Student: Which surface of the target, a polyketide cyclase from Sphingomonadales, does this minibinder cover?
The target is MRVSSVFEADPQRVWDLVRRSDTLDFVASPILAFHPHDGAFPETWAGGRYRASLRLFGIIPLGSQTIGIEFPEGAEGMVLRDNGSGHLAKTWDHWIFIRPAPGGRTHYTDRIDVAAGILTPFVLAFARFFYAHRQRRWRRLLRG
The starting binder is DPFDGLNDEQYEEKFKEQEKRNEENDKLMDKIVEALELITAYLASGGDDPKDILKIVITVLAQ

In silico complex, binder last:
Amino acid sequence: MRVSSVFEADPQRVWDLVRRSDTLDFVASPILAFHPHDGAFPETWAGGRYRASLRLFGIIPLGSQTIGIEFPEGAEGMVLRDNGSGHLAKTWDHWIFIRPAPGGRTHYTDRIDVAAGILTPFVLAFARFFYAHRQRRWRRLLRG
Amino acid sequence: DPFDGLNDEQYEEKFKEQEKRNEENDKLMDKIVEALELITAYLASGGDDPKDILKIVITVLAQ
């Protein structure tokens, strides 16, 4: 599954922001809240695995999620991977591709591979809504 | 890709049209997300009346 936007922002700025942990909180809000299990997320993502509890609209517990931050070797351009897993889906493999676009802009793509067994179609529908929401929140973040 | 094959002038025009649509669509989707948030809170507090849910939707979409 893919969702893409062109942002009125320089690719380096988008890249600097996507690597901040508080960007996740901003772009996921209010749909998903991430509550880290061991204190706080690092200010800037490092490669590694981070456990969190998820809440829908800050209220409904959705169980644990492992955030698996990777900066893939040999990737062309600005690529961040969250190779995630959790109680909602065994696989929640999220790739962010940040590329230049004409006029000093950014072509931003979220690619998501989900495996949740029999629930996969419902989880994919939620994911499409959620990642479209994230890209709307990105537009707000970049304007402010 | 709706931007593929465009020259610089065509790209700028297409992008401005997309930004105008995004401004309107983003406002609507923000309201829908807010309504879903309020409905979730209502249900989580034990609410069960469809008329109350409709009132939330109407109120949020009106403002």

Tutor: Its first helix spans the target's strand residues Val6, Pro102 and Arg105, a helical face bearing Phe129, His133, Arg136 and Arg139, and a nonpolar patch around Pro30, Ile31, Phe57 and Ile60. Every structure and binding effect we discuss is computed, not measured.

Student: Round one puts alanine in place of the binder's Tyr11, histidine in place of Gln18 and phenylalanine in place of Leu36. Tyr11 rests on the target's Pro102, Gln18 grazes Val6, and Leu36 meets Phe57.

Tutor: Predicted binding is greatly reduced. Ala11 and Phe36 keep those partners, while His18 has no steady contact. Alanine probably covers less surface, but the swaps can't be judged separately.

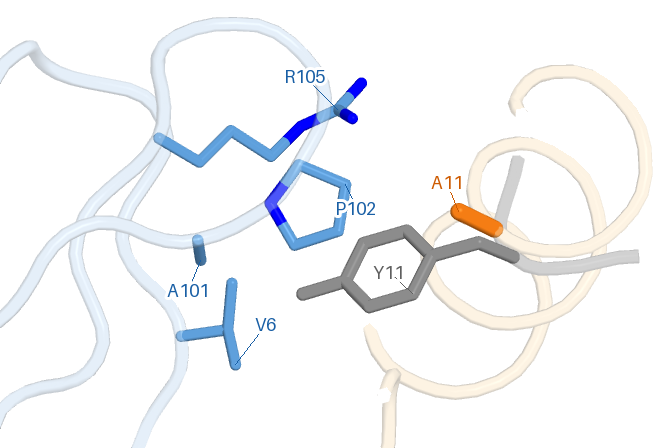
Alanine in place of Tyr11 near Val6 and Pro102, with the old side chain gray, the new one orange and target residues blue. These views use one predicted model apiece and draw its polar contacts as dashes; a bond that most other predictions lack is treated as absent in the text.

Student: What about phenylalanine in place of Val33, which sits among the target's Pro30, Ile31, Phe129 and His133?

Tutor: That design is expected to be a much weaker binder. No reliable bound arrangement emerges, perhaps because the ring crowds a space that valine fits.

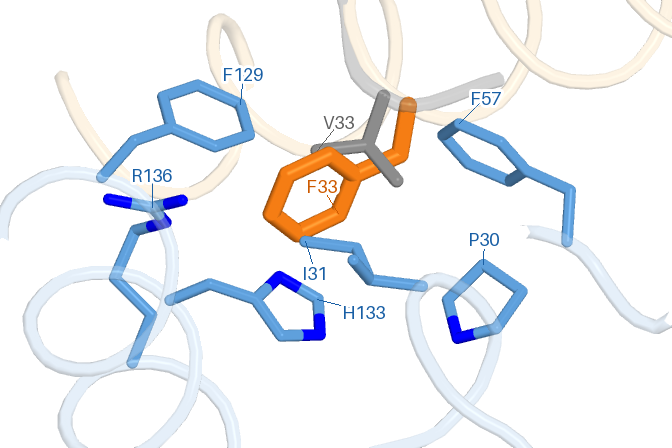
Phenylalanine in place of Val33, overlaid on the earlier pose near Pro30, Ile31 and Phe129.

Student: Next come glutamate in place of Asp1, glutamine in place of Tyr11 and arginine in place of Asp26. Asp1 brushes the target's His107, Tyr11 meets Pro102, and Asp26 lies against Arg136 and forms a salt bridge with Arg139.

Tutor: Predicted binding is sharply reduced, and the binder's placement is uncertain. One plausible cause is that Arg26 brings positive charge toward the target's arginines.

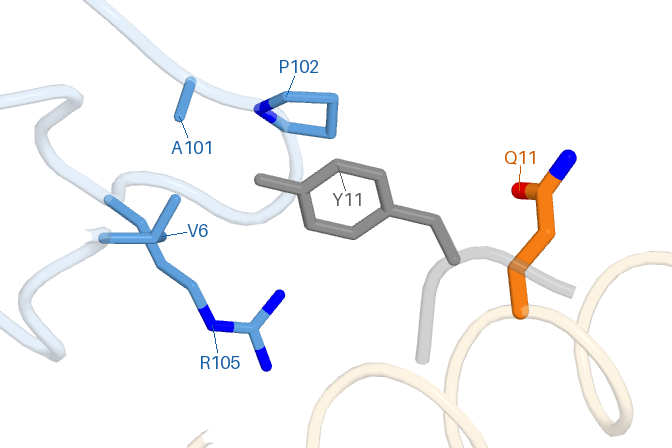
Glutamine in place of Tyr11, overlaid on the earlier pose near Val6 and Pro102.

Student: Take leucine in place of Phe15, arginine in place of Met29 and leucine in place of Thr40. On the target, Phe15 covers Val6, Glu8 and Arg105; Met29 touches Phe129 and Arg136; and Thr40 meets Phe57 and Ile60.

Tutor: A far weaker binder is expected, with no dependable pose. Arg29 could repel the target's Arg136, though either leucine might also fit poorly.

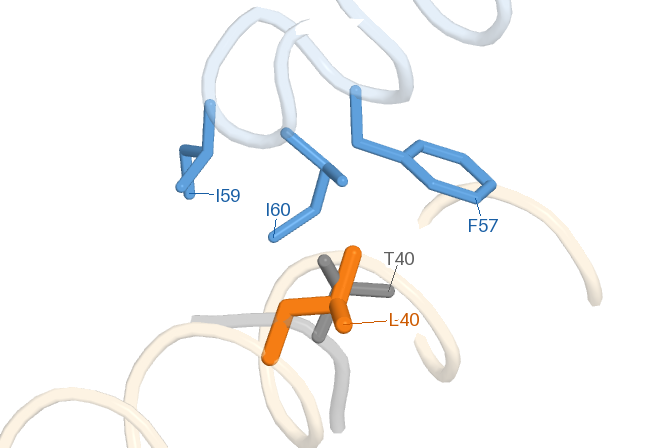
Leucine in place of Thr40, overlaid on the earlier pose near Phe57, Ile59 and Ile60.

Student: And phenylalanine in place of Tyr11, the residue on the target's Pro102?

Tutor: Predicted binding is improved, making this the running best. Phe11 contacts the target's Val6 and Ala101 as well as Pro102. The binder's Asp1 also settles against His107, and Gln18 hydrogen-bonds to Val6's backbone. Without its hydroxyl, the ring probably nestles more easily among these nonpolar residues.

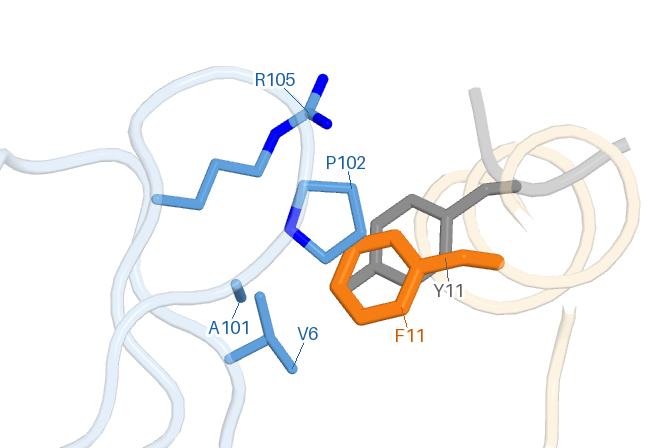
Phenylalanine in place of Tyr11, beside Val6, Ala101 and Pro102.

Student: Building on that, consider valine in place of Phe11, isoleucine in place of Phe15 and valine in place of Met29. The rings share the target's Val6, and Met29 reaches Phe129 and Arg136.

Tutor: Predicted binding is heavily reduced. Val11 keeps only the target's Pro102, Ile15 only Arg105, and Val29 trades Phe129 for His133. The binder's Asp1 and Gln18 lose their hydrogen bonds, and its Glu19 nears the like-charged Glu8. The smaller side chains seem to leave Val6 poorly covered.

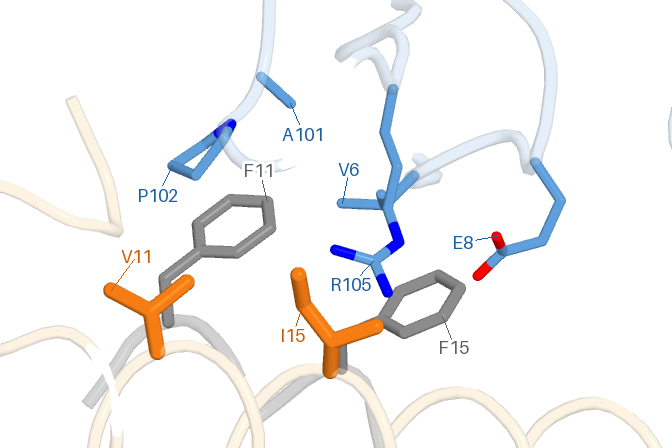
Isoleucine in place of Phe15 and valine in place of Phe11, near Val6, Pro102 and Arg105.

Student: The next round has proline in place of Asp4, isoleucine in place of Leu36 and asparagine in place of Ala44. Asp4 skims the target's Arg99, Leu36 now meets Phe57 and Phe129, and Ala44 grazes Ile59.

Tutor: This is expected to be a much weaker binder. Asn44 leans on Ile59, but Ile36 loses Phe129. In the binder's opening loop, Asp1 leaves the target's His107 and Phe3 leaves Val6, so proline may be reshaping that loop.

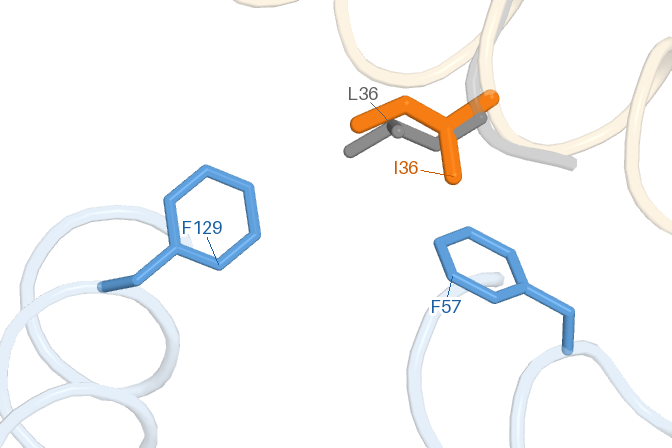
Isoleucine in place of Leu36, with Phe57 and Phe129.

Student: How about leucine in place of Phe3, aspartate in place of Leu36 and tyrosine in place of Glu37? Phe3 touches the target's Val6 and His107, Leu36 its Phe57 and Phe129, and Glu37 its Pro30 and Phe57.

Tutor: Predicted binding is greatly reduced, and no convincing complex forms. Burying aspartate against aromatic rings could be costly, though no swap is isolated.

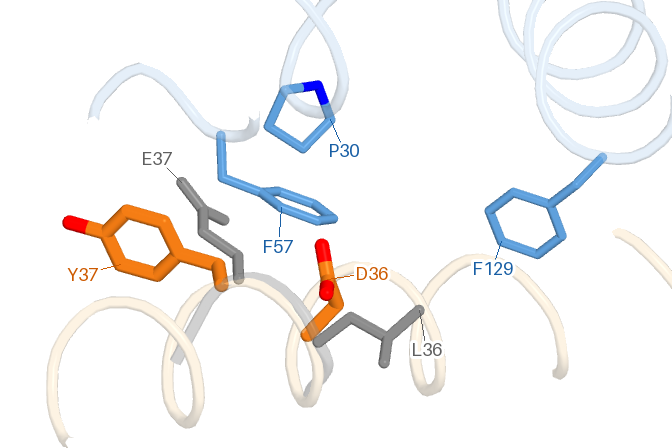
Aspartate in place of Leu36 and tyrosine in place of Glu37, overlaid on the earlier pose near Pro30, Phe57 and Phe129.

Student: Then there's alanine in place of Asp8, glutamate in place of Gln18 and leucine in place of Asp30. Asp8 brushes the target's Pro102, Gln18 bonds to Val6's backbone, and Asp30 pairs with Arg136.

Tutor: Expect a far weaker binder, with no trustworthy pose. Leucine cannot form a salt bridge, and glutamate lacks glutamine's hydrogen-bond donor; either might matter.

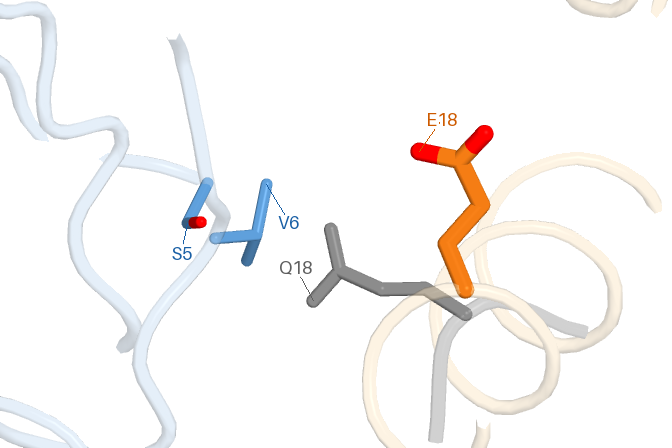
Glutamate in place of Gln18, overlaid on the earlier pose near Ser5 and Val6.

Student: Suppose we take valine in place of Phe11, glutamate in place of Asp26 and tyrosine in place of Val33. Phe11 covers the target's Val6, Ala101 and Pro102, Asp26 pairs with Arg139, and Val33 sits by Pro30 and Ile31.

Tutor: Predicted binding is severely reduced, and the pose is doubtful. Glutamate preserves the charge, so I suspect the lost ring at 11 or the added bulk at 33.

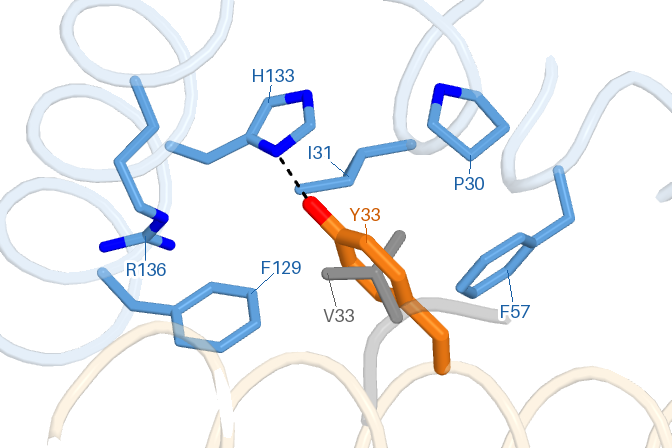
Tyrosine in place of Val33, near Pro30, Ile31 and His133.

Student: What follows from isoleucine in place of Glu19, glutamine in place of Asp26 and leucine in place of Thr40? Glu19 skims the target's Val6, Asp26 meets Arg136 and Arg139, and Thr40 touches Phe57 and Ile60.

Tutor: A much weaker binder is expected, again without a credible pose. Neutral glutamine gives up the salt bridge, and Leu40 may be too bulky, but those are inferences.

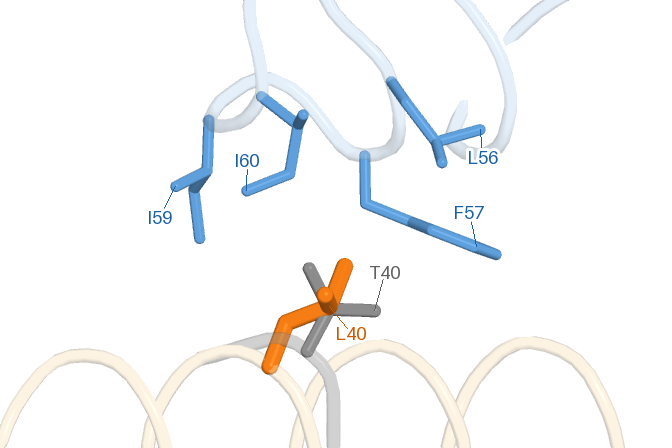
Leucine in place of Thr40, overlaid on the earlier pose near Leu56, Phe57, Ile59 and Ile60.

Student: Phenylalanine in place of Val33 returns, now alongside Phe11. The valine still touches the target's Pro30, Ile31, Phe129 and His133.

Tutor: Predicted binding is greatly reduced. This time there is a pose: the ring gains the target's Phe57 but loses Phe129, and the binder's Asn22 hydrogen-bonds to Arg139. However, Glu37 leaves the target's Pro30 and Phe57, and Thr40 leaves Ile60, suggesting the ring pries the helix away.

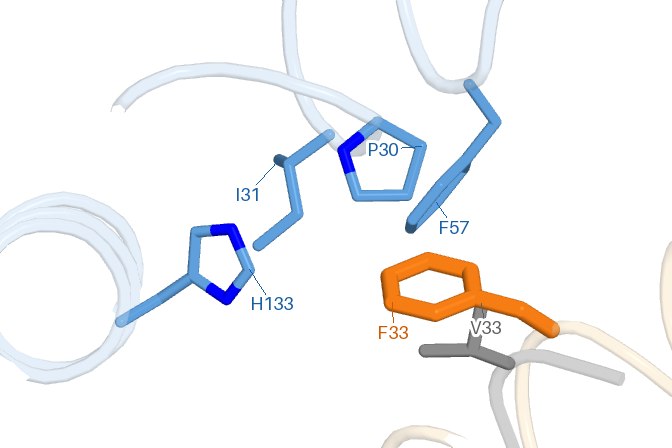
Phenylalanine in place of Val33 near Pro30, Ile31, Phe57 and His133, with the old binder overlaid on the new pose.

Student: And methionine in place of Phe15, which lies over the target's Val6, Glu8 and Arg105?

Tutor: It is expected to be a weaker binder. Methionine keeps those partners and Phe11 gains Arg105, but the binder's Glu19 approaches the target's negative Glu8. A flat ring probably fits here better than a flexible chain.

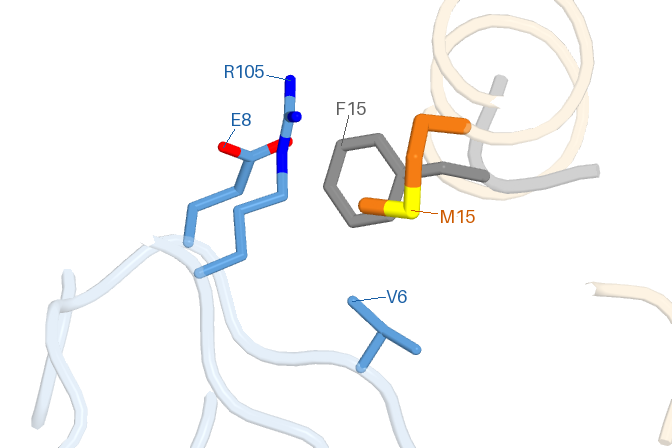
Methionine in place of Phe15, beside Val6, Glu8 and Arg105.

Student: Does lysine in place of Glu37, against the target's Pro30 and Phe57, matter?

Tutor: Predicted binding is essentially unchanged, so the running best stays. Lysine keeps Phe57 and loses Pro30. The contact probably depends on the side chain's carbon stem more than its charge.

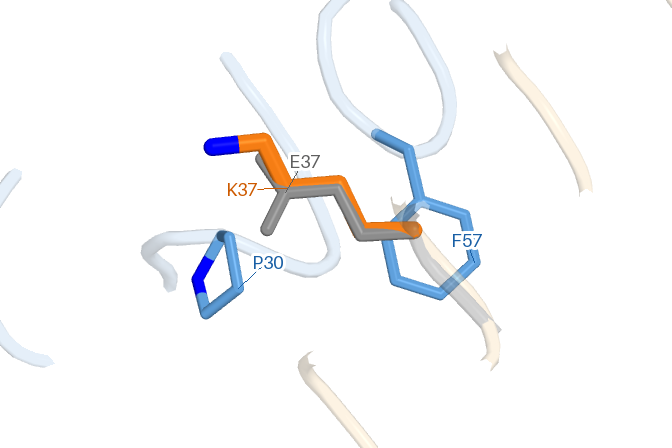
Lysine in place of Glu37, with Pro30 and Phe57.

Student: Another round brings glutamate in place of Asp1, methionine in place of Val33 and valine in place of Ala41. Asp1 hydrogen-bonds to the target's His107, Val33 occupies its site by Ile31, and Ala41 grazes Ile59.

Tutor: Predicted binding is sharply reduced. Glu1 loses His107, yet Met33 keeps valine's partners, Val41 and Thr40 reach the target's Ile59, and Asp26 gains a salt bridge with Arg143. The contacts don't readily explain so large a drop.

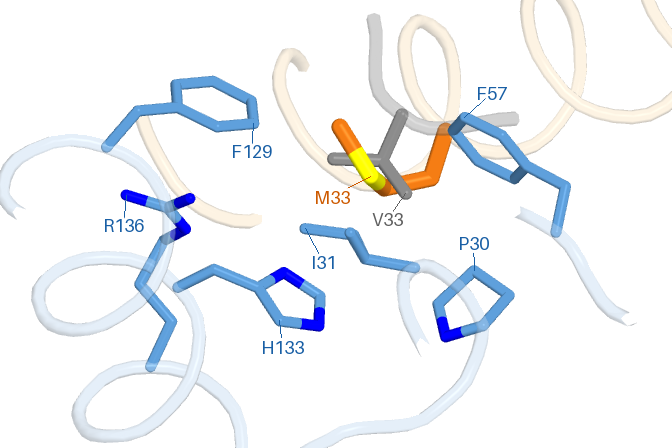
Methionine in place of Val33, near Pro30, Ile31, Phe129 and His133.

Student: What about tryptophan in place of Phe3, glycine in place of Leu36 and phenylalanine in place of Leu61? Phe3 meets the target's Val6 and His107, Leu36 its Phe57 and Phe129, and Leu61, on the second helix, has no steady target contact.

Tutor: This is expected to be a stronger binder, and becomes the running best. Trp3 keeps its partners, Gly36 only grazes Phe57, and Phe61 stays off the target. Phe11 gains Arg105 and Met29 gains Ala132 and His133, while Val33 loses Phe129 and His133 and Asp1 rests less on His107. Tryptophan may cover more surface, or glycine may let the helix resettle; neither can be credited alone.

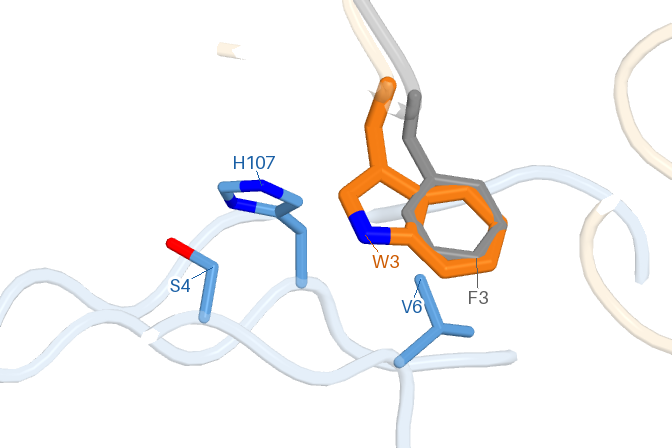
Tryptophan in place of Phe3, beside Ser4, Val6 and His107.

Student: Which design is best overall?

Tutor: That one, carrying Trp3, Phe11, Gly36 and Phe61. Its predicted binding is improved over the start, and its interface is modelled with confidence.
Its sequence is DPWDGLNDEQFEEKFKEQEKRNEENDKLMDKIVEAGELITAYLASGGDDPKDILKIVITVFAQ

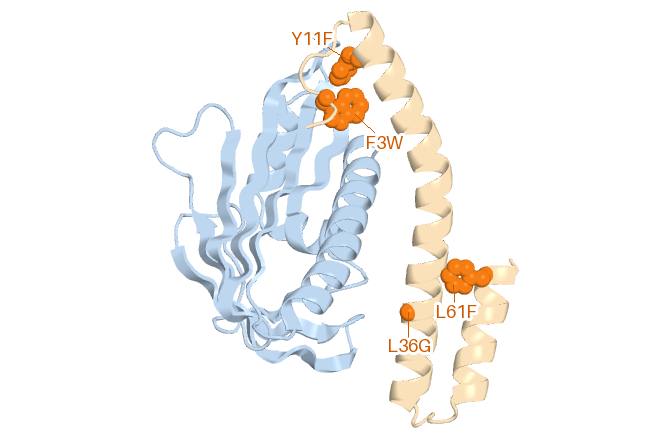
The final complex, target pale blue and binder pale orange, with side chains that differ from the start as orange spheres.

Student: So what does this target want?

Tutor: The predictions favor aromatic rings at binder positions 3, 11 and 15, around the target's Val6, with phenylalanine preferred over tyrosine at 11 and over methionine at 15. The binder's Gln18 bonds to Val6's backbone, and its acids Asp4, Glu12, Asp26 and Asp30 pair with the target's Arg99, Arg105, Arg139 and Arg136, respectively, though none is tested alone. Further along, the favored design keeps nonpolar Met29 against the target's Phe129 and compact Val33 and Thr40 on the patch around Ile31 and Phe57. Position 37 tolerates either charge, and 36 can go without a side chain in this combination.

Above all, the predictions argue against an aromatic ring at 33. Less certainly, since these swaps come in groups, they discourage small side chains at 11 and 15, leucine at 40, and lost acids or added positive charge opposite the target's arginines.